Editing a minibinder against an HTH tetR-type domain-containing protein

The target is an HTH tetR-type domain-containing protein from Mycobacteriaceae.

Target sequence: MPNDDWLVGGDRRRAAADRIYDAATDLIAHEGINQLDIDRLATLVHCSRATVYRYVGGKNDIRNVVVKRAAARIADSVRSAVENLSGRERVVAAIILSVQRIRADPLGQLMISSIHGGTQEVAWLADSPLLAGVASDLTGLAGGDPHAARWVVRVVLSLMYWPAESEDVERLMVEKFVAPVFAE

Starting binder: DDEDEEELKEEIEDLLEDFKNYYDDFKKEAEDSGSSSAEDAAADAFTFAFVVYIFLFMYYLFLSKNR

Predicted structure:
Amino acid sequence: MPNDDWLVGGDRRRAAADRIYDAATDLIAHEGINQLDIDRLATLVHCSRATVYRYVGGKNDIRNVVVKRAAARIADSVRSAVENLSGRERVVAAIILSVQRIRADPLGQLMISSIHGGTQEVAWLADSPLLAGVASDLTGLAGGDPHAARWVVRVVLSLMYWPAESEDVERLMVEKFVAPVFAE
Amino acid sequence: DDEDEEELKEEIEDLLEDFKNYYDDFKKEAEDSGSSSAEDAAADAFTFAFVVYIFLFMYYLFLSKNR
Repeated sequence: MPNDDWLVGGDRRRAAADRIYDAATDLIAHEGINQLDIDRLATLVHCSRATVYRYVGGKNDIRNVVVKRAAARIADSVRSAVENLSGRERVVAAIILSVQRIRADPLGQLMISSIHGGTQEVAWLADSPLLAGVASDLTGLAGGDPHAARWVVRVVLSLMYWPAESEDVERLMVEKFVAPVFAE
Repeated sequence: DDEDEEELKEEIEDLLEDFKNYYDDFKKEAEDSGSSSAEDAAADAFTFAFVVYIFLFMYYLFLSKNR
């Protein structure tokens, strides 16, 4: 094939890894995290256990990459959807769409449905210096105030687990009570 | 237990750092090229970090319930 030489070996390995990650995504999303194992994955993609380990690693490595890919995929789709907006409007629309796109994602649905009923110490995650640092890097949008980022994160998490009556109501809540933390 | 919770917390923090480093690199490349306004770049960086952070927050809670 004239174009087979166009692909470097890294591209073929990346494509093979992507097939494995896609299969793992389907397995986790539809059957749950406990159904991810290397033998099942190798069978699903028609390769050996050794090949799975060589391209993508072990179970925990695969799971973390699958979640990372899903987060990036959702983030990219939101950015594309708001690319014609600017300033505060772009950020507010991104927040609203992020909620909707996470809920629509099979991994998002799995994670939302599994949180029911527990008490968790999550203050460390919502108050993470990493989140505050990333929010500071957005200085033109939020004035670098880490309280703004914490507020926005906590509101969106509450909407994930306790939705408003409709998307219209959620948009109104975000526009009225969240958007003011951003410059405009 | 507390030891498992600390290991999970460290895993999530490592993932958050990977994403922050990836986005810092993307932001630097956009600034060097001059292809987007600073405001647009900041909004895109915020969107990426926001979605990632929410998703990984949910992943942490999911793993805490299912470990």

None of these binders has been made or tested; all structures and binding effects are predictions.

The first design makes the edits L15M and L61M, and is predicted to be a better binder than the starting sequence. Binder M15 keeps leucine's contact with target N64 and also reaches K68. M61 gives up target Q120 and only grazes V122 and Y161. Since the edits arrive together, neither can take the credit alone. Both are carried into the parent sequence, the best design so far, on which new edits are made.

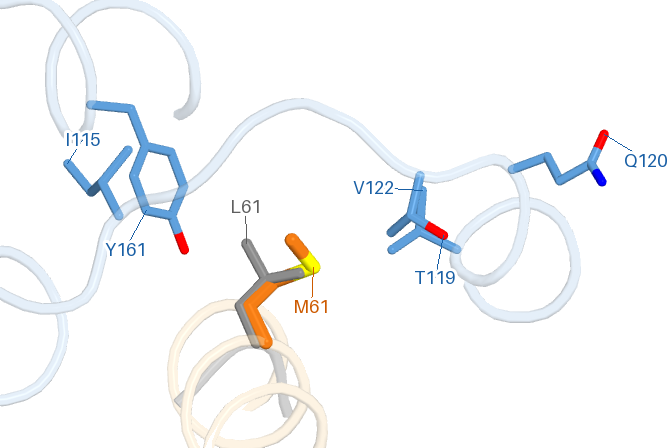
L61M near target Q120, V122 and Y161, with the old side chain in gray, the new one in orange and target residues in blue. Each close-up shows one of several predicted models, with close polar atoms joined by dashes; the description keeps to bonds found in a majority of the models.

For E39N with M58Y, the computed consequence is a loss in binding. M58 lies against target I102, M111 and I112, whereas tyrosine meets L110 and M111, suggesting that a rigid ring cannot follow methionine into this hydrophobic site. Binder position 39 also changes partners, from target L141 to G87, V91 and the backbone of A183. Neither edit is kept.

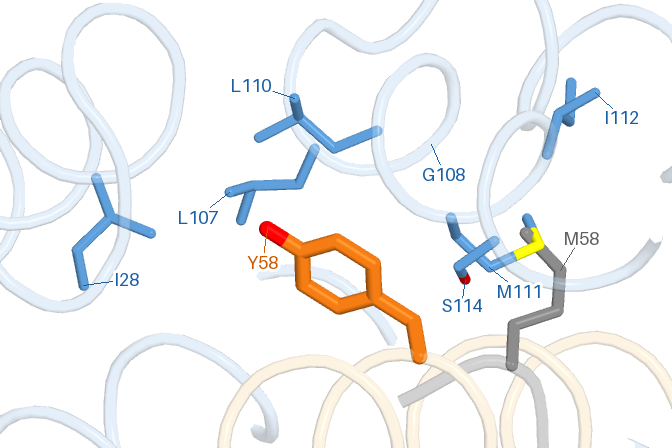
M58Y among target L110, M111 and I112.

When F48S is introduced, predicted binding improves. Phenylalanine rests on target A75, while serine forms a hydrogen bond with R79. A small polar group plausibly suits the neighborhood of this arginine better than a bulky ring does. S48 joins the parent sequence.

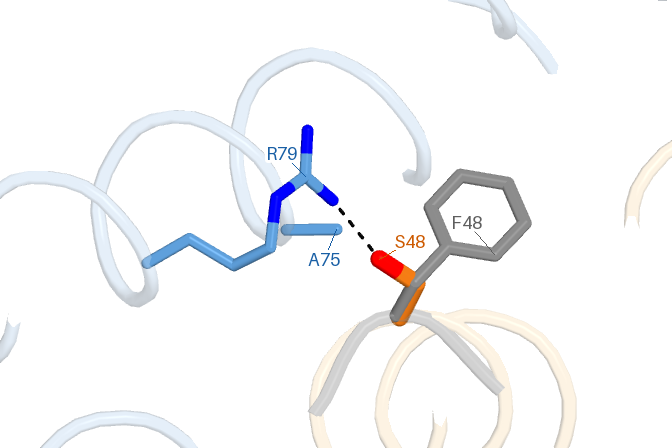
F48S beside target A75 and R79.

The design carrying V52A and F55L is modelled as a far worse binder than its parent. F55 fills a pocket lined by target V67, A70, A71, I74, I102, L107, G108 and M111, of which leucine reaches only A70 and A71. Binder position 52 loses target W6, and the binder shifts on the target. An underfilled pocket is a likely cause, and both edits are dropped.

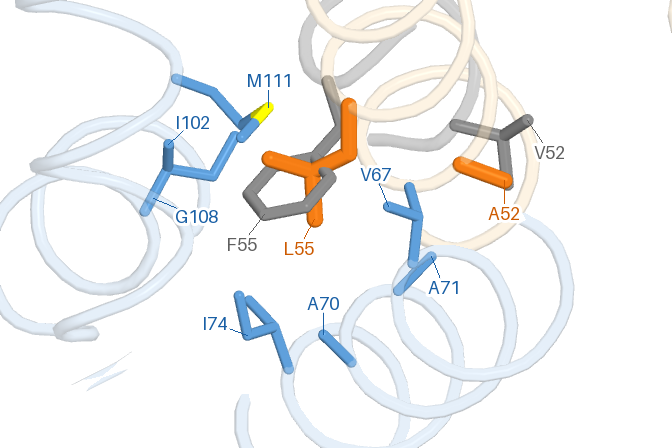
F55L and V52A with target V67, A70, A71, I74 and M111.

F46G makes essentially no difference to predicted binding. The ring contacts target V91, I95, V134 and L138, while glycine only brushes V134, D137 and L138. New contacts from binder Y23 and A49 to target V134 may compensate. The parent sequence retains F46.

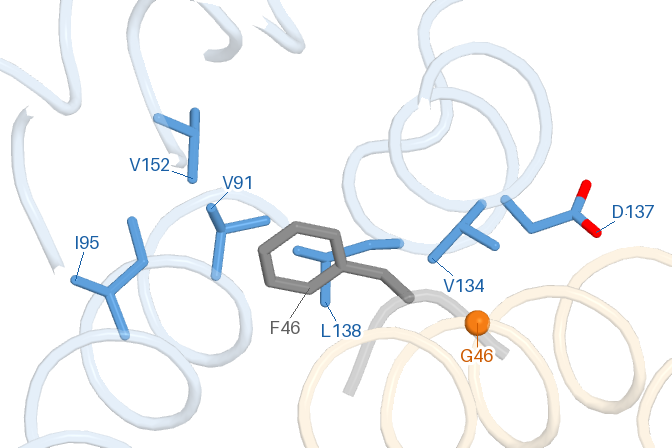
F46G near target V91, I95, V134 and L138.

When E5K and F19M are introduced together, computed binding improves. E5 has no steady partner, but the charge reversal lets K5 form a salt bridge with target E121. Binder position 19 moves from target W6 and L130 to K68 and A72, where flexible methionine can lie along the hydrocarbon part of the lysine. Hydrogen bonds also appear from binder E11, E13 and Y23 to target N64, W124 and D76, respectively. Both edits enter the parent sequence.

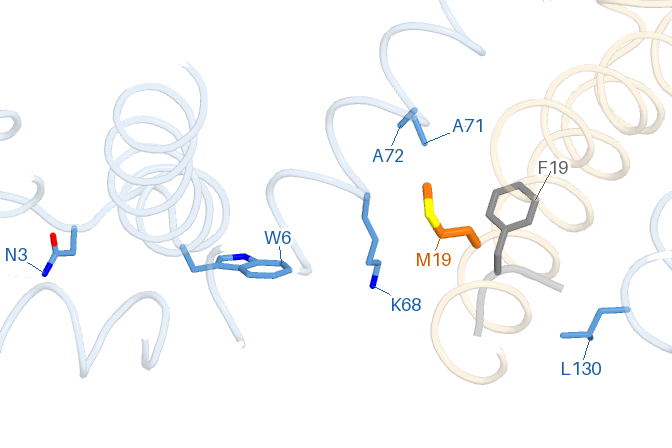
F19M with target W6, K68, A72 and L130.

The A45F and F55L design is predicted to bind far worse than its parent. Beforehand, A45 sits just within reach of target D137, and F55 occupies its hydrophobic pocket. Afterward, the binder cannot be placed reliably, so there are no new contacts to interpret. F55L is common to this large loss and the earlier one, which casts suspicion on it, although the added bulk at position 45 may also matter. The parent stands.

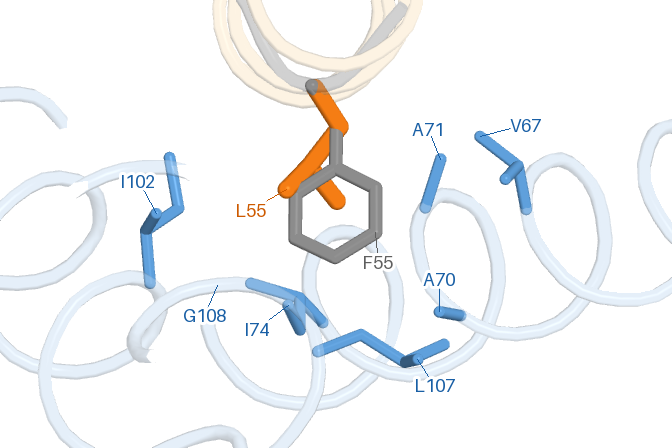
The site of F55L, with target V67, A70, I74 and I102.

The expected effect of A43I with K65R is a loss in binding. Isoleucine extends alanine's contact with target V91 to G87, R90 and L141. Arginine stays against target S114 but lacks lysine's hydrogen bonds to the backbone of S114 and H116. Crowding at binder position 43 or the missing bonds could be responsible, and neither edit is retained.

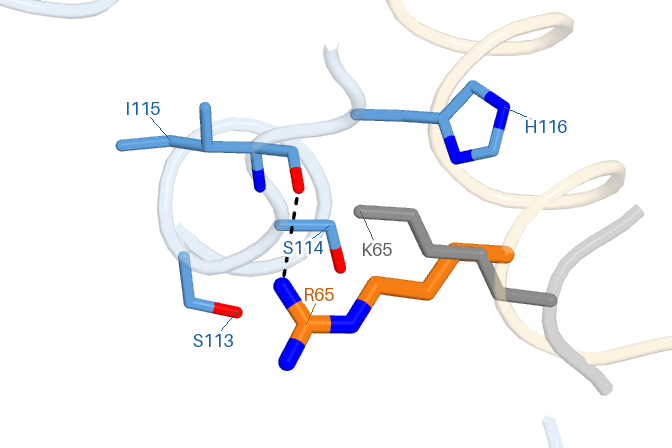
K65R beside target S114, I115 and H116.

With E11L and F26L in place, predicted binding weakens. L11 still touches target N64, but a hydrocarbon side chain cannot reproduce glutamate's hydrogen bond. L26 has no steady contact, whereas F26 lies against target R79, and aromatic rings often pair well with arginine. Each edit removes a plausible interaction, and both are set aside.

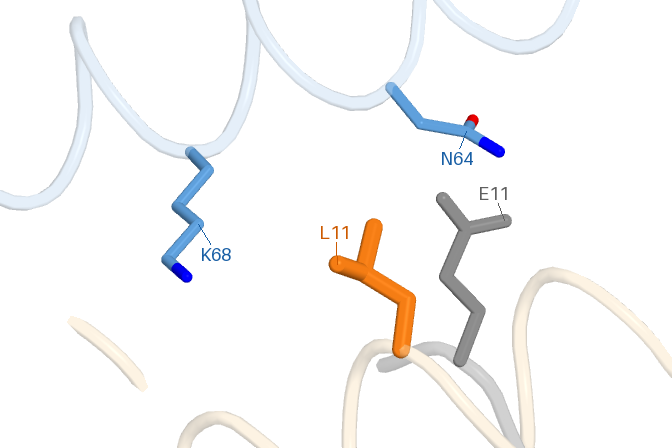
E11L near target N64 and K68, with the old binder overlaid on the new pose.

The F50L design is computed to be about as good a binder as its parent. Leucine keeps the contact with target V156 and adds I95, V152 and V153, while binder V51, I54 and M58 lose contacts elsewhere. This hydrophobic patch appears to accept either side chain. F50 stays.

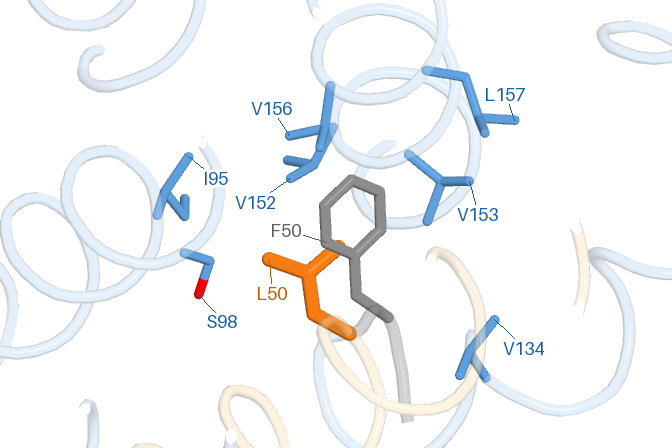
F50L among target I95, V152, V153 and V156.

For E11K with M61F, the predicted result is a large loss in binding. K11 loses the hydrogen bond to target N64 and only skims N60 and N64. F61 keeps target I115 but trades S114 and E121 for V122, and the salt bridge from binder K5 to target E121 disappears. Either the reversed charge or the stiffer side chain could be at fault. The parent is unchanged.

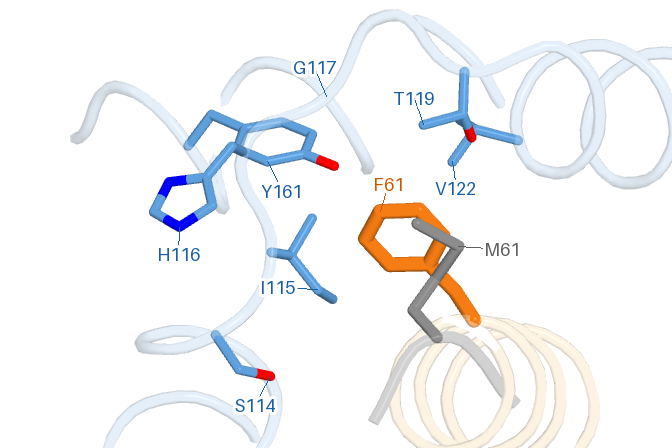
M61F near target S114, I115 and V122.

When A43P and F57M are introduced, modelled binding weakens sharply. Binder position 43 moves from target V91 to R90, and position 57 keeps target L125 but exchanges I115 and E121 for V122 and L157. Proline cannot donate a backbone hydrogen bond and may disturb the binder's second helix, though its effect cannot be separated from the loss of the ring. Both edits are discarded.

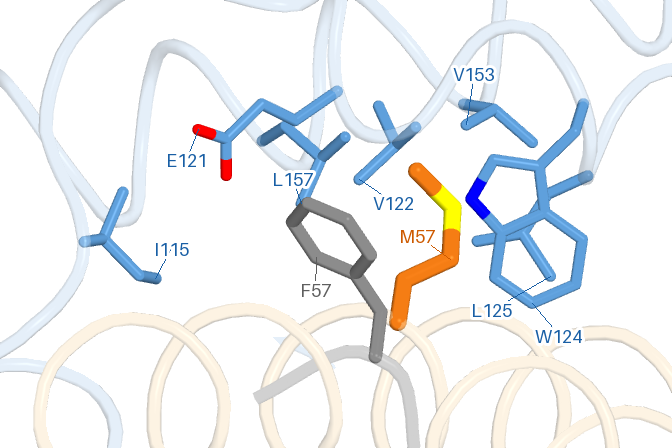
F57M with target I115, E121, V122, L125 and L157.

The F46L design is predicted to be a far worse binder than its parent. Leucine holds on to target V134 and L138 and meets D137, but no longer reaches I95 or V153. Lost bulk is an incomplete explanation, because glycine is tolerated here in an earlier parent. The surrounding sequence or leucine's branched shape may matter, but the contacts do not settle it. F46 remains.

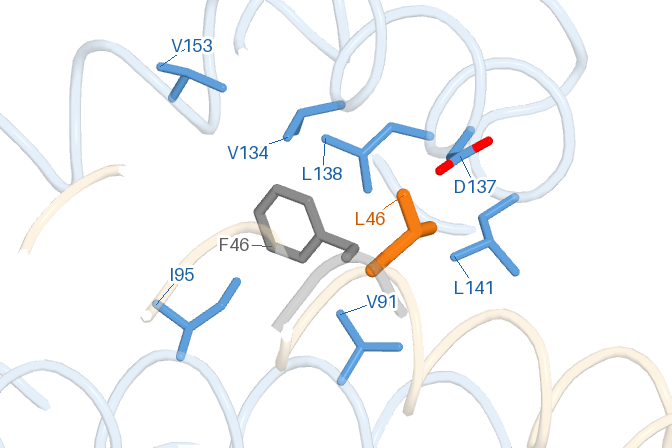
F46L near target I95, V134, D137, L138 and V153.

M19F, which restores the starting residue, brings a loss in computed binding. The side chain leaves target K68 and A72 and returns to W6 and L130, while the binder's K5 salt bridge and E11 hydrogen bond both vanish. Because K5 is still present, this design isolates a benefit of methionine, which may help seat the whole first helix. M19 is kept.

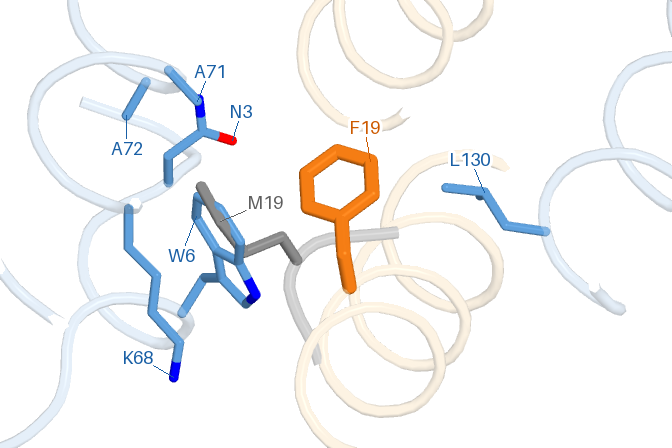
M19F with target W6, K68, A72 and L130.

Introducing I12M and M15I greatly weakens predicted binding. M12 makes firmer contact with target W124 than isoleucine does, but I15 retains target N64 without reaching K68. Leucine at position 15 also misses K68, so methionine's longer reach may be useful, although no design tests that alone. Neither edit is carried forward.

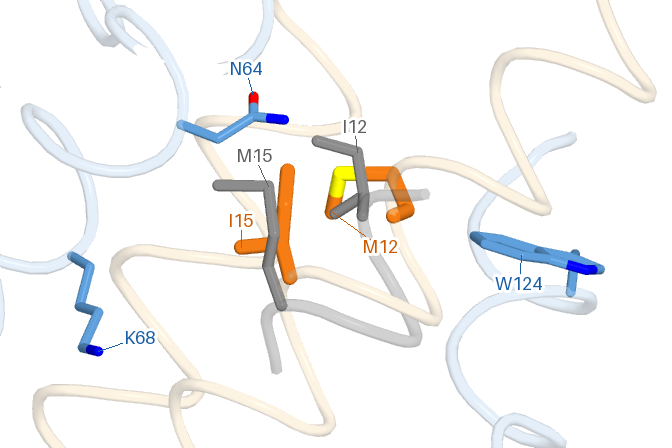
M15I and I12M beside target N64, K68 and W124.

The design with I12L and S48K is expected to bind far worse than its parent. Locally it looks attractive: L12 settles against target W124, and where S48 now only grazes target A75 and R79, lysine contacts both and forms a salt bridge with D76. However, binder E11, E13 and Y23 lose their hydrogen bonds. Lysine may displace Y23 from target D76 while bringing its positive charge close to R79. The parent is retained.

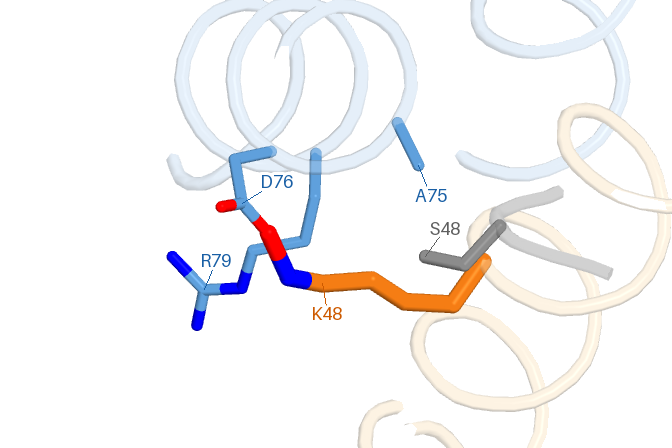
S48K with target A75, D76 and R79.

For D44E with L56E, the computed consequence is a large loss in binding. E44 preserves the salt bridge with target R90 but loses R79. Binder position 56 lightly touches target V67 before and after, with glutamate also brushing K68. A charge beside that hydrophobic valine may be costly, and binder K5, K9 and E13 also lose interactions with target E121 or W124. Both edits are dropped.

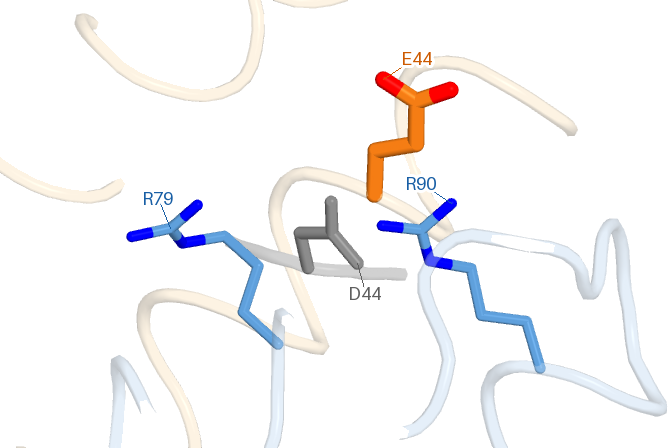
D44E beside target R79 and R90.

The best design overall carries E5K, L15M, F19M, F48S and L61M. It is predicted to bind far better than the starting sequence, and its interface is modelled with confidence.

Final binder: DDEDKEELKEEIEDMLEDMKNYYDDFKKEAEDSGSSSAEDAAADAFTSAFVVYIFLFMYYMFLSKNR

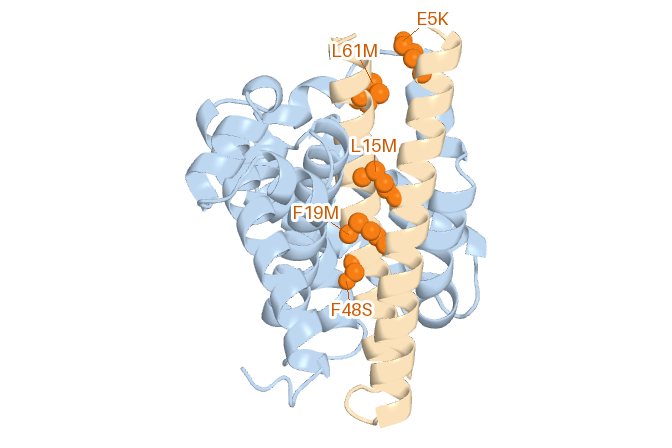
The final complex, with the target in pale blue, the binder in pale orange and side chains that differ from the start as orange spheres.

The predictions favor a hydrophobic face on the binder's second helix, formed by F46, F50, V51, I54, F55, F57, M58 and F62. They point to phenylalanine at 55 for the pocket around target I74, I102 and M111, and to flexible methionines over rings at binder positions 58 and 61, though all of this rests on paired edits. Single edits show that position 50 accepts leucine and that 48 does better with small, polar serine than with phenylalanine.

On the first helix, they favor methionine at 19, and possibly at 15, reaching toward target K68. Polar contacts surround the core: binder K5 with target E121, E11 with N64, E13 with W124, Y23 with D76, and D40 and D44 with R90.

The clearest things to avoid are leucine at binder position 46 and phenylalanine at 19. Paired edits also argue against shrinking F55, replacing E11, putting isoleucine or proline at 43, or adding lysine at 48 or glutamate at 56. A new local contact often accompanies weaker predicted binding when the surrounding hydrogen bonds are lost, so each edit is best judged across the whole interface.